The binder, an antibody Fv, covers a surface made mostly of strands on a DUF4926 domain-containing protein from an unclassified Bartonella. Exposed hydrophobic side chains lie there alongside several glutamates.

Target: MKYKLFDIVVVLEDLETENLQKGERGTIIEIFSNPCIAYEVEFIDDRGVTFKQIPLLPTQISPWSSD

Starting design: VH: EVQLVESGGGLVQPGGSLRLSCAASGYSITNSWTNWVRQAPGKGLEWVGRIYPKLAITQYSGKFKGRFTISADTSKNTAYLQMNSLRAEDTAVYYCARSNYRYGYYMEVWGQGTLVTVSS VL: DIQMTQSPSSLSASVGDRVTITCRSSQSISSSNGKNFLEWYQQKPGKAPKLLIYKASYLYSGVPSRFSGSGSGTDFTLTISSLQPEDFATYYCFQNFQGSRTFGQGTKVEIK

This is the structural model for those sequences.
Amino acid sequence: MKYKLFDIVVVLEDLETENLQKGERGTIIEIFSNPCIAYEVEFIDDRGVTFKQIPLLPTQISPWSSD
Amino acid sequence: EVQLVESGGGLVQPGGSLRLSCAASGYSITNSWTNWVRQAPGKGLEWVGRIYPKLAITQYSGKFKGRFTISADTSKNTAYLQMNSLRAEDTAVYYCARSNYRYGYYMEVWGQGTLVTVSS
Amino acid sequence: DIQMTQSPSSLSASVGDRVTITCRSSQSISSSNGKNFLEWYQQKPGKAPKLLIYKASYLYSGVPSRFSGSGSGTDFTLTISSLQPEDFATYYCFQNFQGSRTFGQGTKVEIK
């Protein structure tokens, strides 16, 4: 399993049908294993309100790191 | 107008099988969770499971022990609940409901329900 | 599975009364970042349920402001500040935390 609950991740590519852009940060709030590994990712706006919460594949996200 | 309509309910004998349909209109089911919730006569609500069709992700209540399978056909904009090895305690009204990803995971749009009666 | 227990199972109240319904989960349904995975649904006889409150305290669009929710961890409350005749219904809490989801057993509210 590549990511854990509450990991912060970054969208790797624009997801046009989802209206998500490359670089958007989200939080993993659930892990799915059927049929394969996927992650429920929550995205919040400037006010802290959820504007999107969707399953993403491991290949659609990367770890976020604060350098 | 967003709507969900369940169908396929009816009378079935114990041990039998039945497939329920949840036909959606006014939106695409592809990028939304569709839930199944049931309610036995005079009893409370019970979550059965849900599907996210784009990735075919499913989740189930542990109470059903693999007797129920949720699927979807995005070309028909319809989700399904396949129920096998039916028992008397499966008698209930079965609802489908859409979860709204914009405001969290809550079930905001519900169908009218379809009655399944399991009786010899 | 996470068990959800509501109290009371039923109650009777007059129009204008403040009504409080509690819901307790068998384990925490709050995330480490403070999010509460608890919803409240209203159901009238012969009808599908309706969403009232999500994330424990957020009022769903179109729901009257007399409804409010509170709580965290394992203890949650739905409050109707001034009961109206149309609030006759059964109320369910629902945990939407992880894995298998579960409803509380319901609280029937009757208007005197």

Binder residues carry HC or LC (heavy or light chain) and are numbered sequentially along each chain; all other residues are the target's. At the start, HC loops cover Phe32 and Pro55, both chains reach Glu30, and LC lysines pair with Glu42. Every structure and change in binding here is computed, not measured.

## Mutant 1: HC T58Q

HC T58Q leaves predicted binding about the same, and the starting design remains the baseline. The glutamine keeps the backbone-to-backbone hydrogen bond with Asn34 but loses threonine's additional bond to it, which appears dispensable.

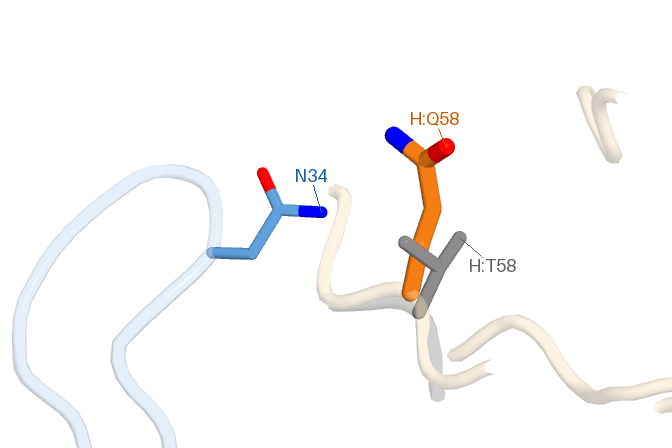
HC T58Q beside Asn34, with the old side chain gray, the new one orange and target residues blue. Dashes in these pictures mark polar contacts in a single prediction; the text counts only contacts that most of the models share.

## Mutant 2: LC G99E, R101F

With LC G99E and R101F, the design is a far poorer predicted binder, and the pair is dropped. LC Glu99 retains glycine's backbone hydrogen bond to Glu30, but LC Phe101 cannot replace arginine's salt bridge to that residue. Removing a positive charge and adding a negative one beside a glutamate could each be costly.

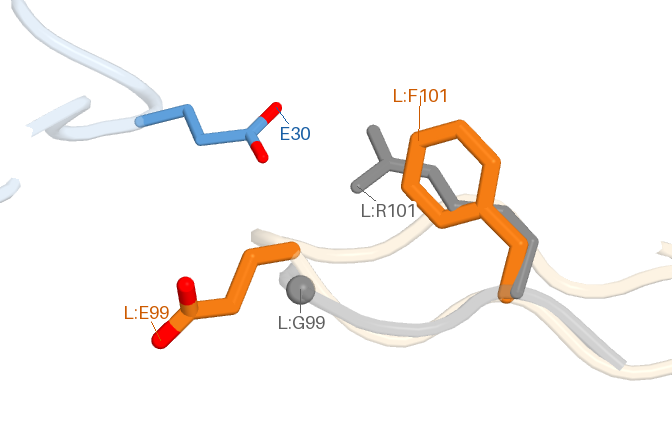
LC G99E and R101F with Glu30.

## Mutant 3: LC K35N

LC K35N gives a better predicted binder and becomes the baseline. Lysine's salt bridge to Glu42 gives way to hydrogen bonds with Glu42, Thr50 and the Gly48 backbone. Nearby, LC Ser31 gains a bond to Glu42 and LC Ser32 takes over its contact with Phe6. A short amide with several partners seems to fit better than a long, flexible cation.

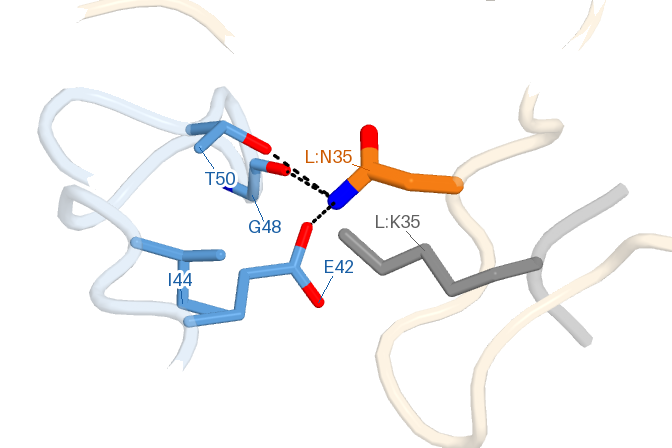
LC K35N among Glu42, Ile44, Gly48 and Thr50.

## Mutant 4: LC G99E

On its own, LC G99E has a neutral predicted effect and is not kept. The bond to Glu30 uses the backbone and survives the new side chain. This points to the loss of LC Arg101 as the likely problem in mutant 2.

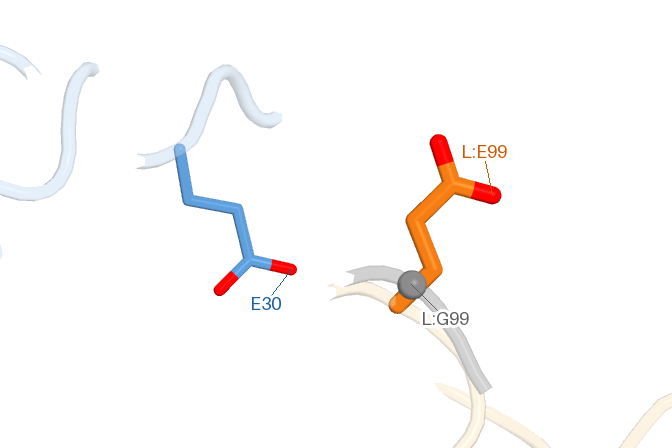
LC G99E next to Glu30.

## Mutant 5: HC L55E

The predicted effect of HC L55E is strongly negative, so leucine stays. It lies against both Pro55 and Leu57, whereas glutamate keeps only Leu57. A carboxylate is probably a poor match for this nonpolar patch, which offers nothing to offset its loss of water.

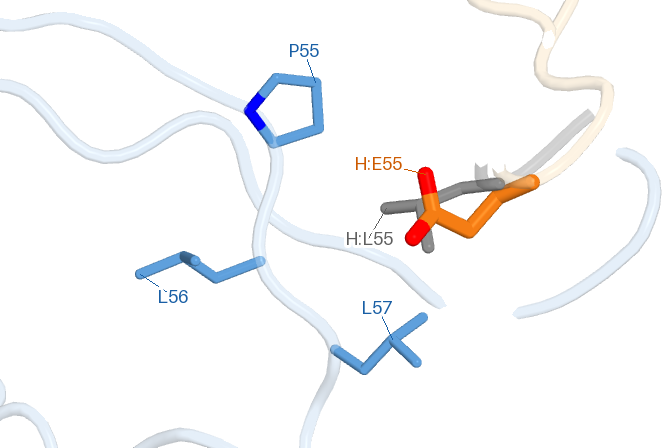
HC L55E with Pro55, Leu56 and Leu57.

## Mutant 6: HC T58S; LC S31G, F37L, G99R

Combining HC T58S with LC S31G, F37L and G99R makes a much poorer predicted binder, and the baseline stands. HC Ser58 loses the hydrogen bond to Asn34, LC Gly31 the bond to Glu42, and LC Leu37 the packing against Ile29. LC Arg99 keeps the backbone bond to Glu30. The smaller side chains may cost too much together, but none can be singled out.

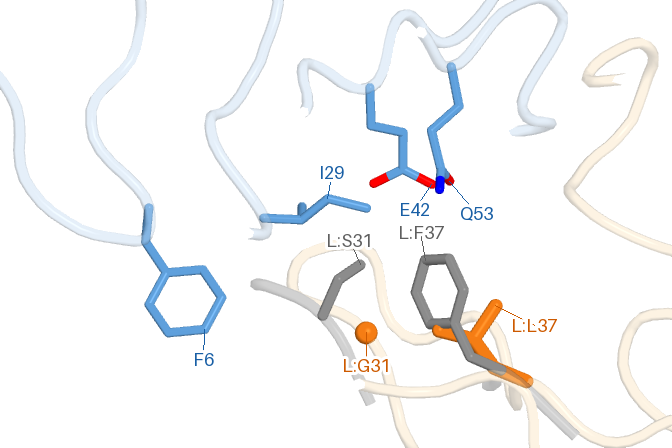
LC S31G and F37L with Phe6, Ile29, Glu42 and Gln53.

## Mutant 7: LC S31D

LC S31D yields a poorer predicted binder and is set aside. Serine's hydrogen bond to Glu42 is replaced by a close approach of two negative charges, and LC Asn33 stops packing against Glu42. Repulsion with no new contact from the aspartate is a plausible cause in this setting.

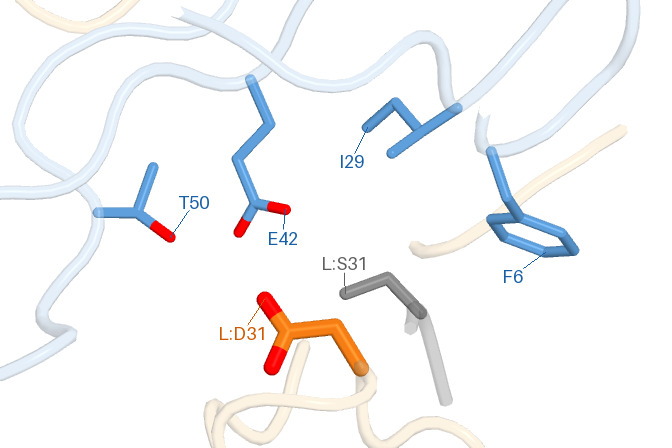
LC S31D near Phe6, Ile29, Glu42 and Thr50.

## Mutant 8: HC L55V, Q59Y

For HC L55V with Q59Y, the predicted effect is sharply negative, and neither is kept. In the baseline, HC Leu55 covers Pro55 and Leu57, while HC Gln59 bonds to Glu30 and rests on Phe32. The mutant cannot be placed reliably on the target, so there are no new contacts to explain the result.

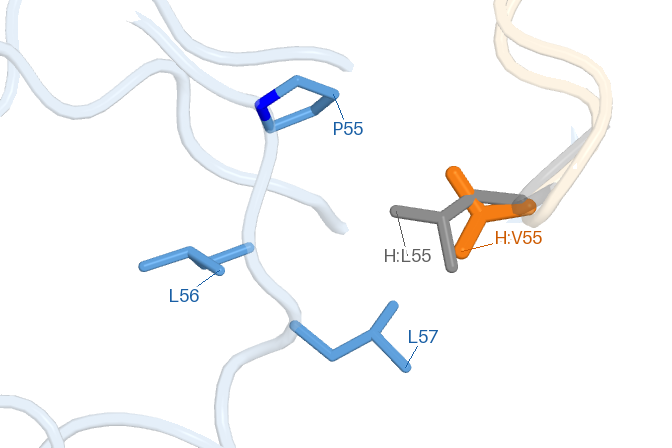
HC L55V with Pro55, Leu56 and Leu57.

## Mutant 9: HC I57V; LC S31G, F37A, R101H

HC I57V together with LC S31G, F37A and R101H is a far poorer predicted binder, leaving the baseline unchanged. HC Val57 holds Phe32 but no longer reaches Pro55. The LC mutations remove contacts with Glu42, Ile29 and Glu30, respectively, and HC Arg50 also lets go of Glu30. Losing both salt bridges there probably matters, though the mutations are not separated.

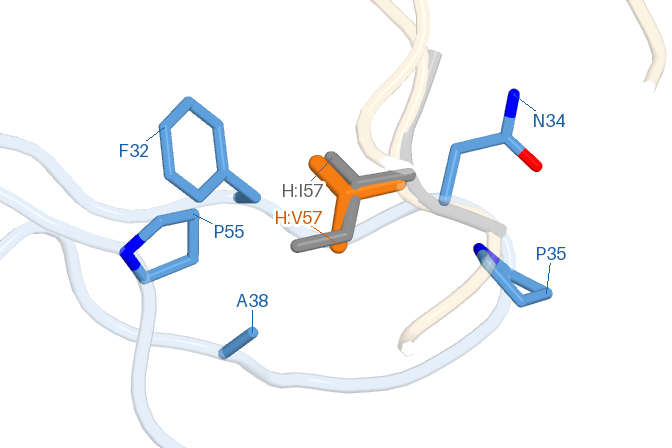
HC I57V with Phe32, Asn34, Pro35, Ala38 and Pro55.

## Mutant 10: LC S32Q, N33M

The predicted effect of LC S32Q plus N33M is negative, and both are discarded. LC Gln32 packs against Phe6 as serine does. LC Met33 only grazes Ile44, giving up asparagine's hydrogen bonds to Thr27 and Glu42, and LC Ser31 loses its bond to Glu42 too. The weakened polar network is the likelier explanation.

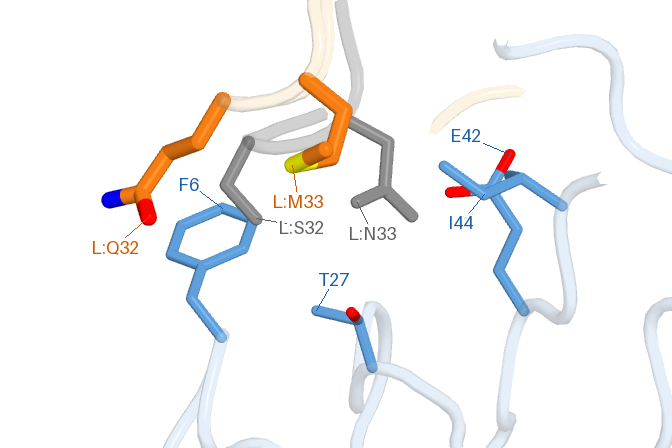
LC S32Q and N33M with Phe6, Thr27, Glu42 and Ile44.

## Mutant 11: HC Q59Y

HC Q59Y alone makes a much poorer predicted binder, so glutamine remains. Tyrosine makes only marginal contact with Glu30, losing both the hydrogen bond there and the packing on Phe32. Its rigid ring apparently cannot serve both neighbours. This mutation could be enough to account for mutant 8.

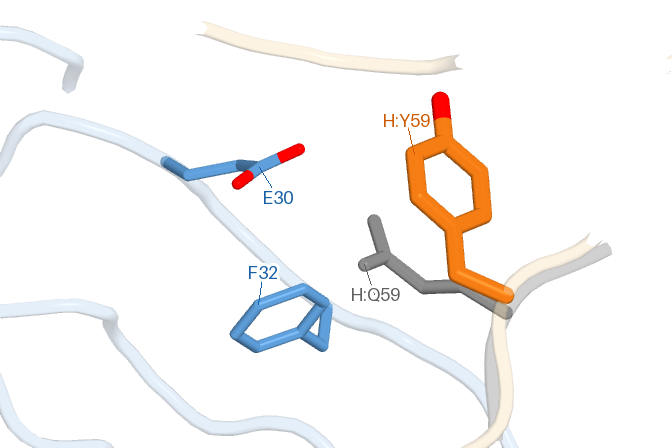
HC Q59Y with Glu30 and Phe32.

## Mutant 12: HC R50K

Predicted binding is essentially unchanged by HC R50K, which is not adopted. Lysine forms no lasting target contact, so arginine's salt bridge to Glu30 disappears, as do HC Tyr101 and HC Tyr105 bonds to Gln53. Glu30 still has LC Arg101, which seems the more important of its two charged partners.

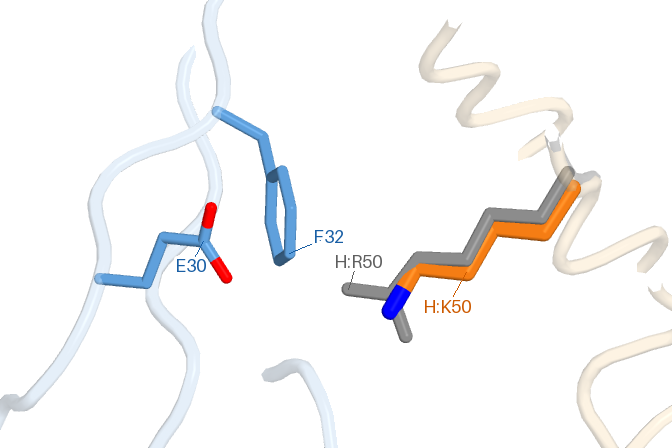
HC R50K with Glu30 and Phe32.

## Mutant 13: HC S99T, Y101W

HC S99T with Y101W has a positive predicted effect, and the pair enters the baseline. HC position 99 has no stable target contact before or after. HC Trp101 trades tyrosine's backbone bond with Gln53 and packing on Ile54 for packing against Glu18, Asn19 and Lys52. HC Arg102 also ceases to crowd the like-charged Lys52. The broader ring may explain the gain, but an indirect contribution from threonine remains possible.

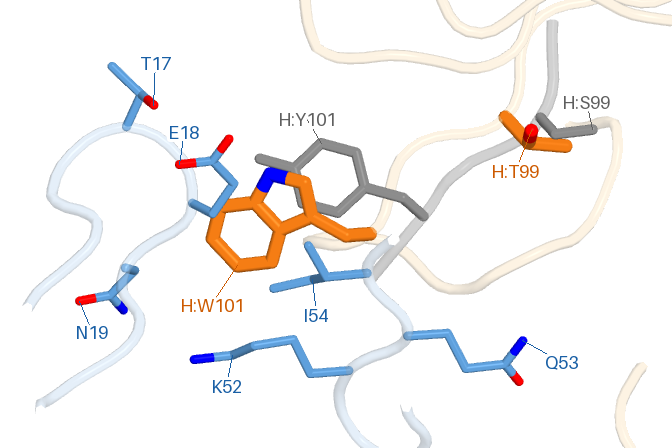
HC Y101W and S99T with Glu18, Asn19, Lys52, Gln53 and Ile54.

## Mutant 14: HC M107N; LC S31D, F37H, Q98I

Adding HC M107N and LC S31D, F37H and Q98I produces a better predicted binder, and all four are carried forward. LC Asp31 again sits near the like-charged Glu42, but now packs against Phe6 and Ile29. LC Ile98 exchanges a bond to the Ile29 backbone for packing on Leu5. LC His37 only brushes the residues that phenylalanine covers, and HC Asn107, like methionine, makes no steady contact.

HC Trp101 now lies along Thr50 to Gln53 and bonds through its backbone to Lys52, while HC Lys54 loses its salt bridge to Glu18. The new packing may outweigh these losses. No one mutation can be credited, least of all LC S31D, which is unfavorable alone in mutant 7.

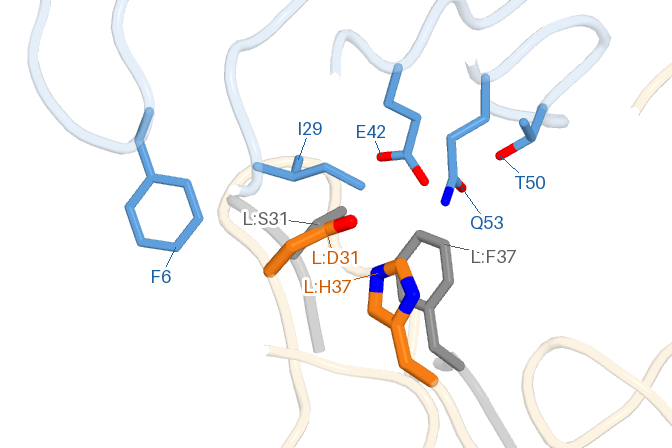
LC S31D and F37H with Phe6, Ile29, Glu42, Thr50 and Gln53.

## Mutant 15: HC Y52W, L55M; LC S32I, N33Y

The predicted effect of HC Y52W and L55M with LC S32I and N33Y is strongly negative, and the set is rejected. HC Trp52 adds contact with Ile54, HC Met55 adds Leu56, and LC Ile32 stays on Phe6. LC Tyr33 keeps the bond to Thr27 but loses that to Glu42, while LC Asp31 comes off Phe6 and Ile29. The extra bulk may disturb this LC loop more than the added packing repays.

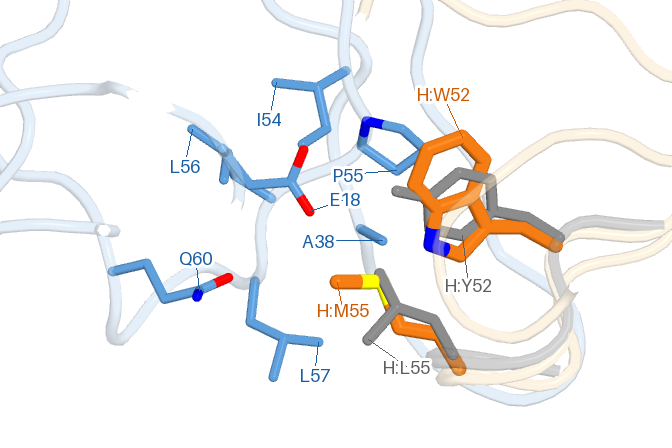
HC L55M and Y52W with Ile54, Pro55, Leu56 and Leu57.

## Mutant 16: HC L55F, W101Y; LC H37Y, I98Q

A poorer predicted binder results from HC L55F and W101Y with LC H37Y and I98Q, so the baseline holds. HC Phe55 and LC Gln98 preserve their predecessors' packing, and LC Tyr37 remains peripheral. HC Tyr101 loses Lys52, moving its backbone bond to Gln53. HC Arg102 again approaches Lys52, and LC Asn35 loses its bond to Thr50. This fits a preference for HC Trp101 without isolating it.

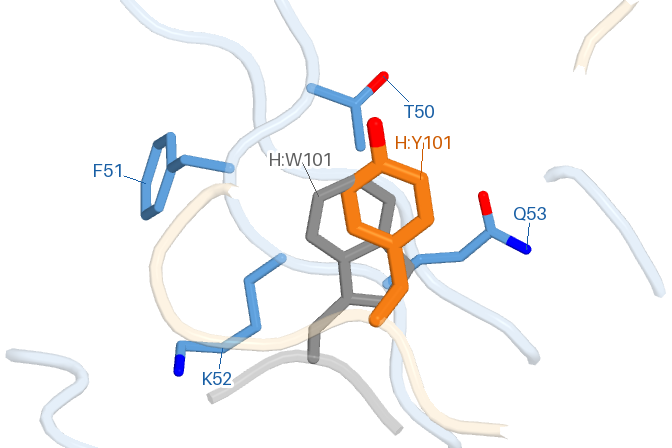
HC W101Y with Thr50, Phe51, Lys52 and Gln53.

## Mutant 17: HC T58G

HC T58G makes no appreciable predicted difference and is not kept. Threonine and glycine both merely skim Asn34 in this baseline, consistent with mutant 1 in suggesting that the side chain contributes little.

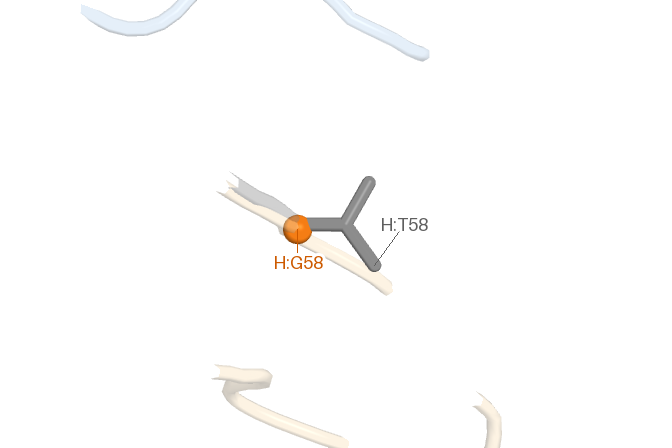
HC T58G, with no target residue close enough to be drawn.

## What the target favors

The best design is mutant 14, a far better predicted binder than the start, with a confidently modelled interface. It carries HC S99T, Y101W and M107N, and LC S31D, K35N, F37H and Q98I.

Final design: VH: EVQLVESGGGLVQPGGSLRLSCAASGYSITNSWTNWVRQAPGKGLEWVGRIYPKLAITQYSGKFKGRFTISADTSKNTAYLQMNSLRAEDTAVYYCARTNWRYGYYNEVWGQGTLVTVSS VL: DIQMTQSPSSLSASVGDRVTITCRSSQSISDSNGNNHLEWYQQKPGKAPKLLIYKASYLYSGVPSRFSGSGSGTDFTLTISSLQPEDFATYYCFQNFIGSRTFGQGTKVEIK

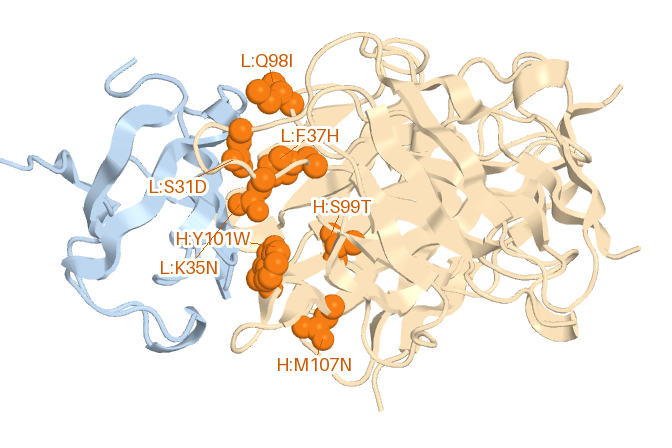
The final complex, with the target pale blue, the binder pale orange and side chains that differ from the start as orange spheres.

The predictions favor nonpolar cover over Phe32, Pro55 and Leu57, supplied by HC Trp33, HC Tyr52, HC Leu55 and HC Ile57. At Glu30 they favor the positive charge of LC Arg101 and the flexible amide of HC Gln59. Around Glu42, Thr27 and Thr50, they favor compact hydrogen-bonding side chains, LC Asn33 and LC Asn35, with LC Lys55 providing a salt bridge. A broad aromatic at HC 101 along Thr50 to Gln53 and LC Ile98 on Leu5 also appear suitable, though both are supported only in combinations.

HC 58, HC 50 and LC 99 tolerate the single substitutions tried. The predictions disfavor an acid at HC 55, tyrosine at HC 59, and combinations that remove LC Arg101, put bulky residues at LC 33 or shrink several contacting side chains at once. An acid at LC 31, beside Glu42, fares well only with accompanying mutations.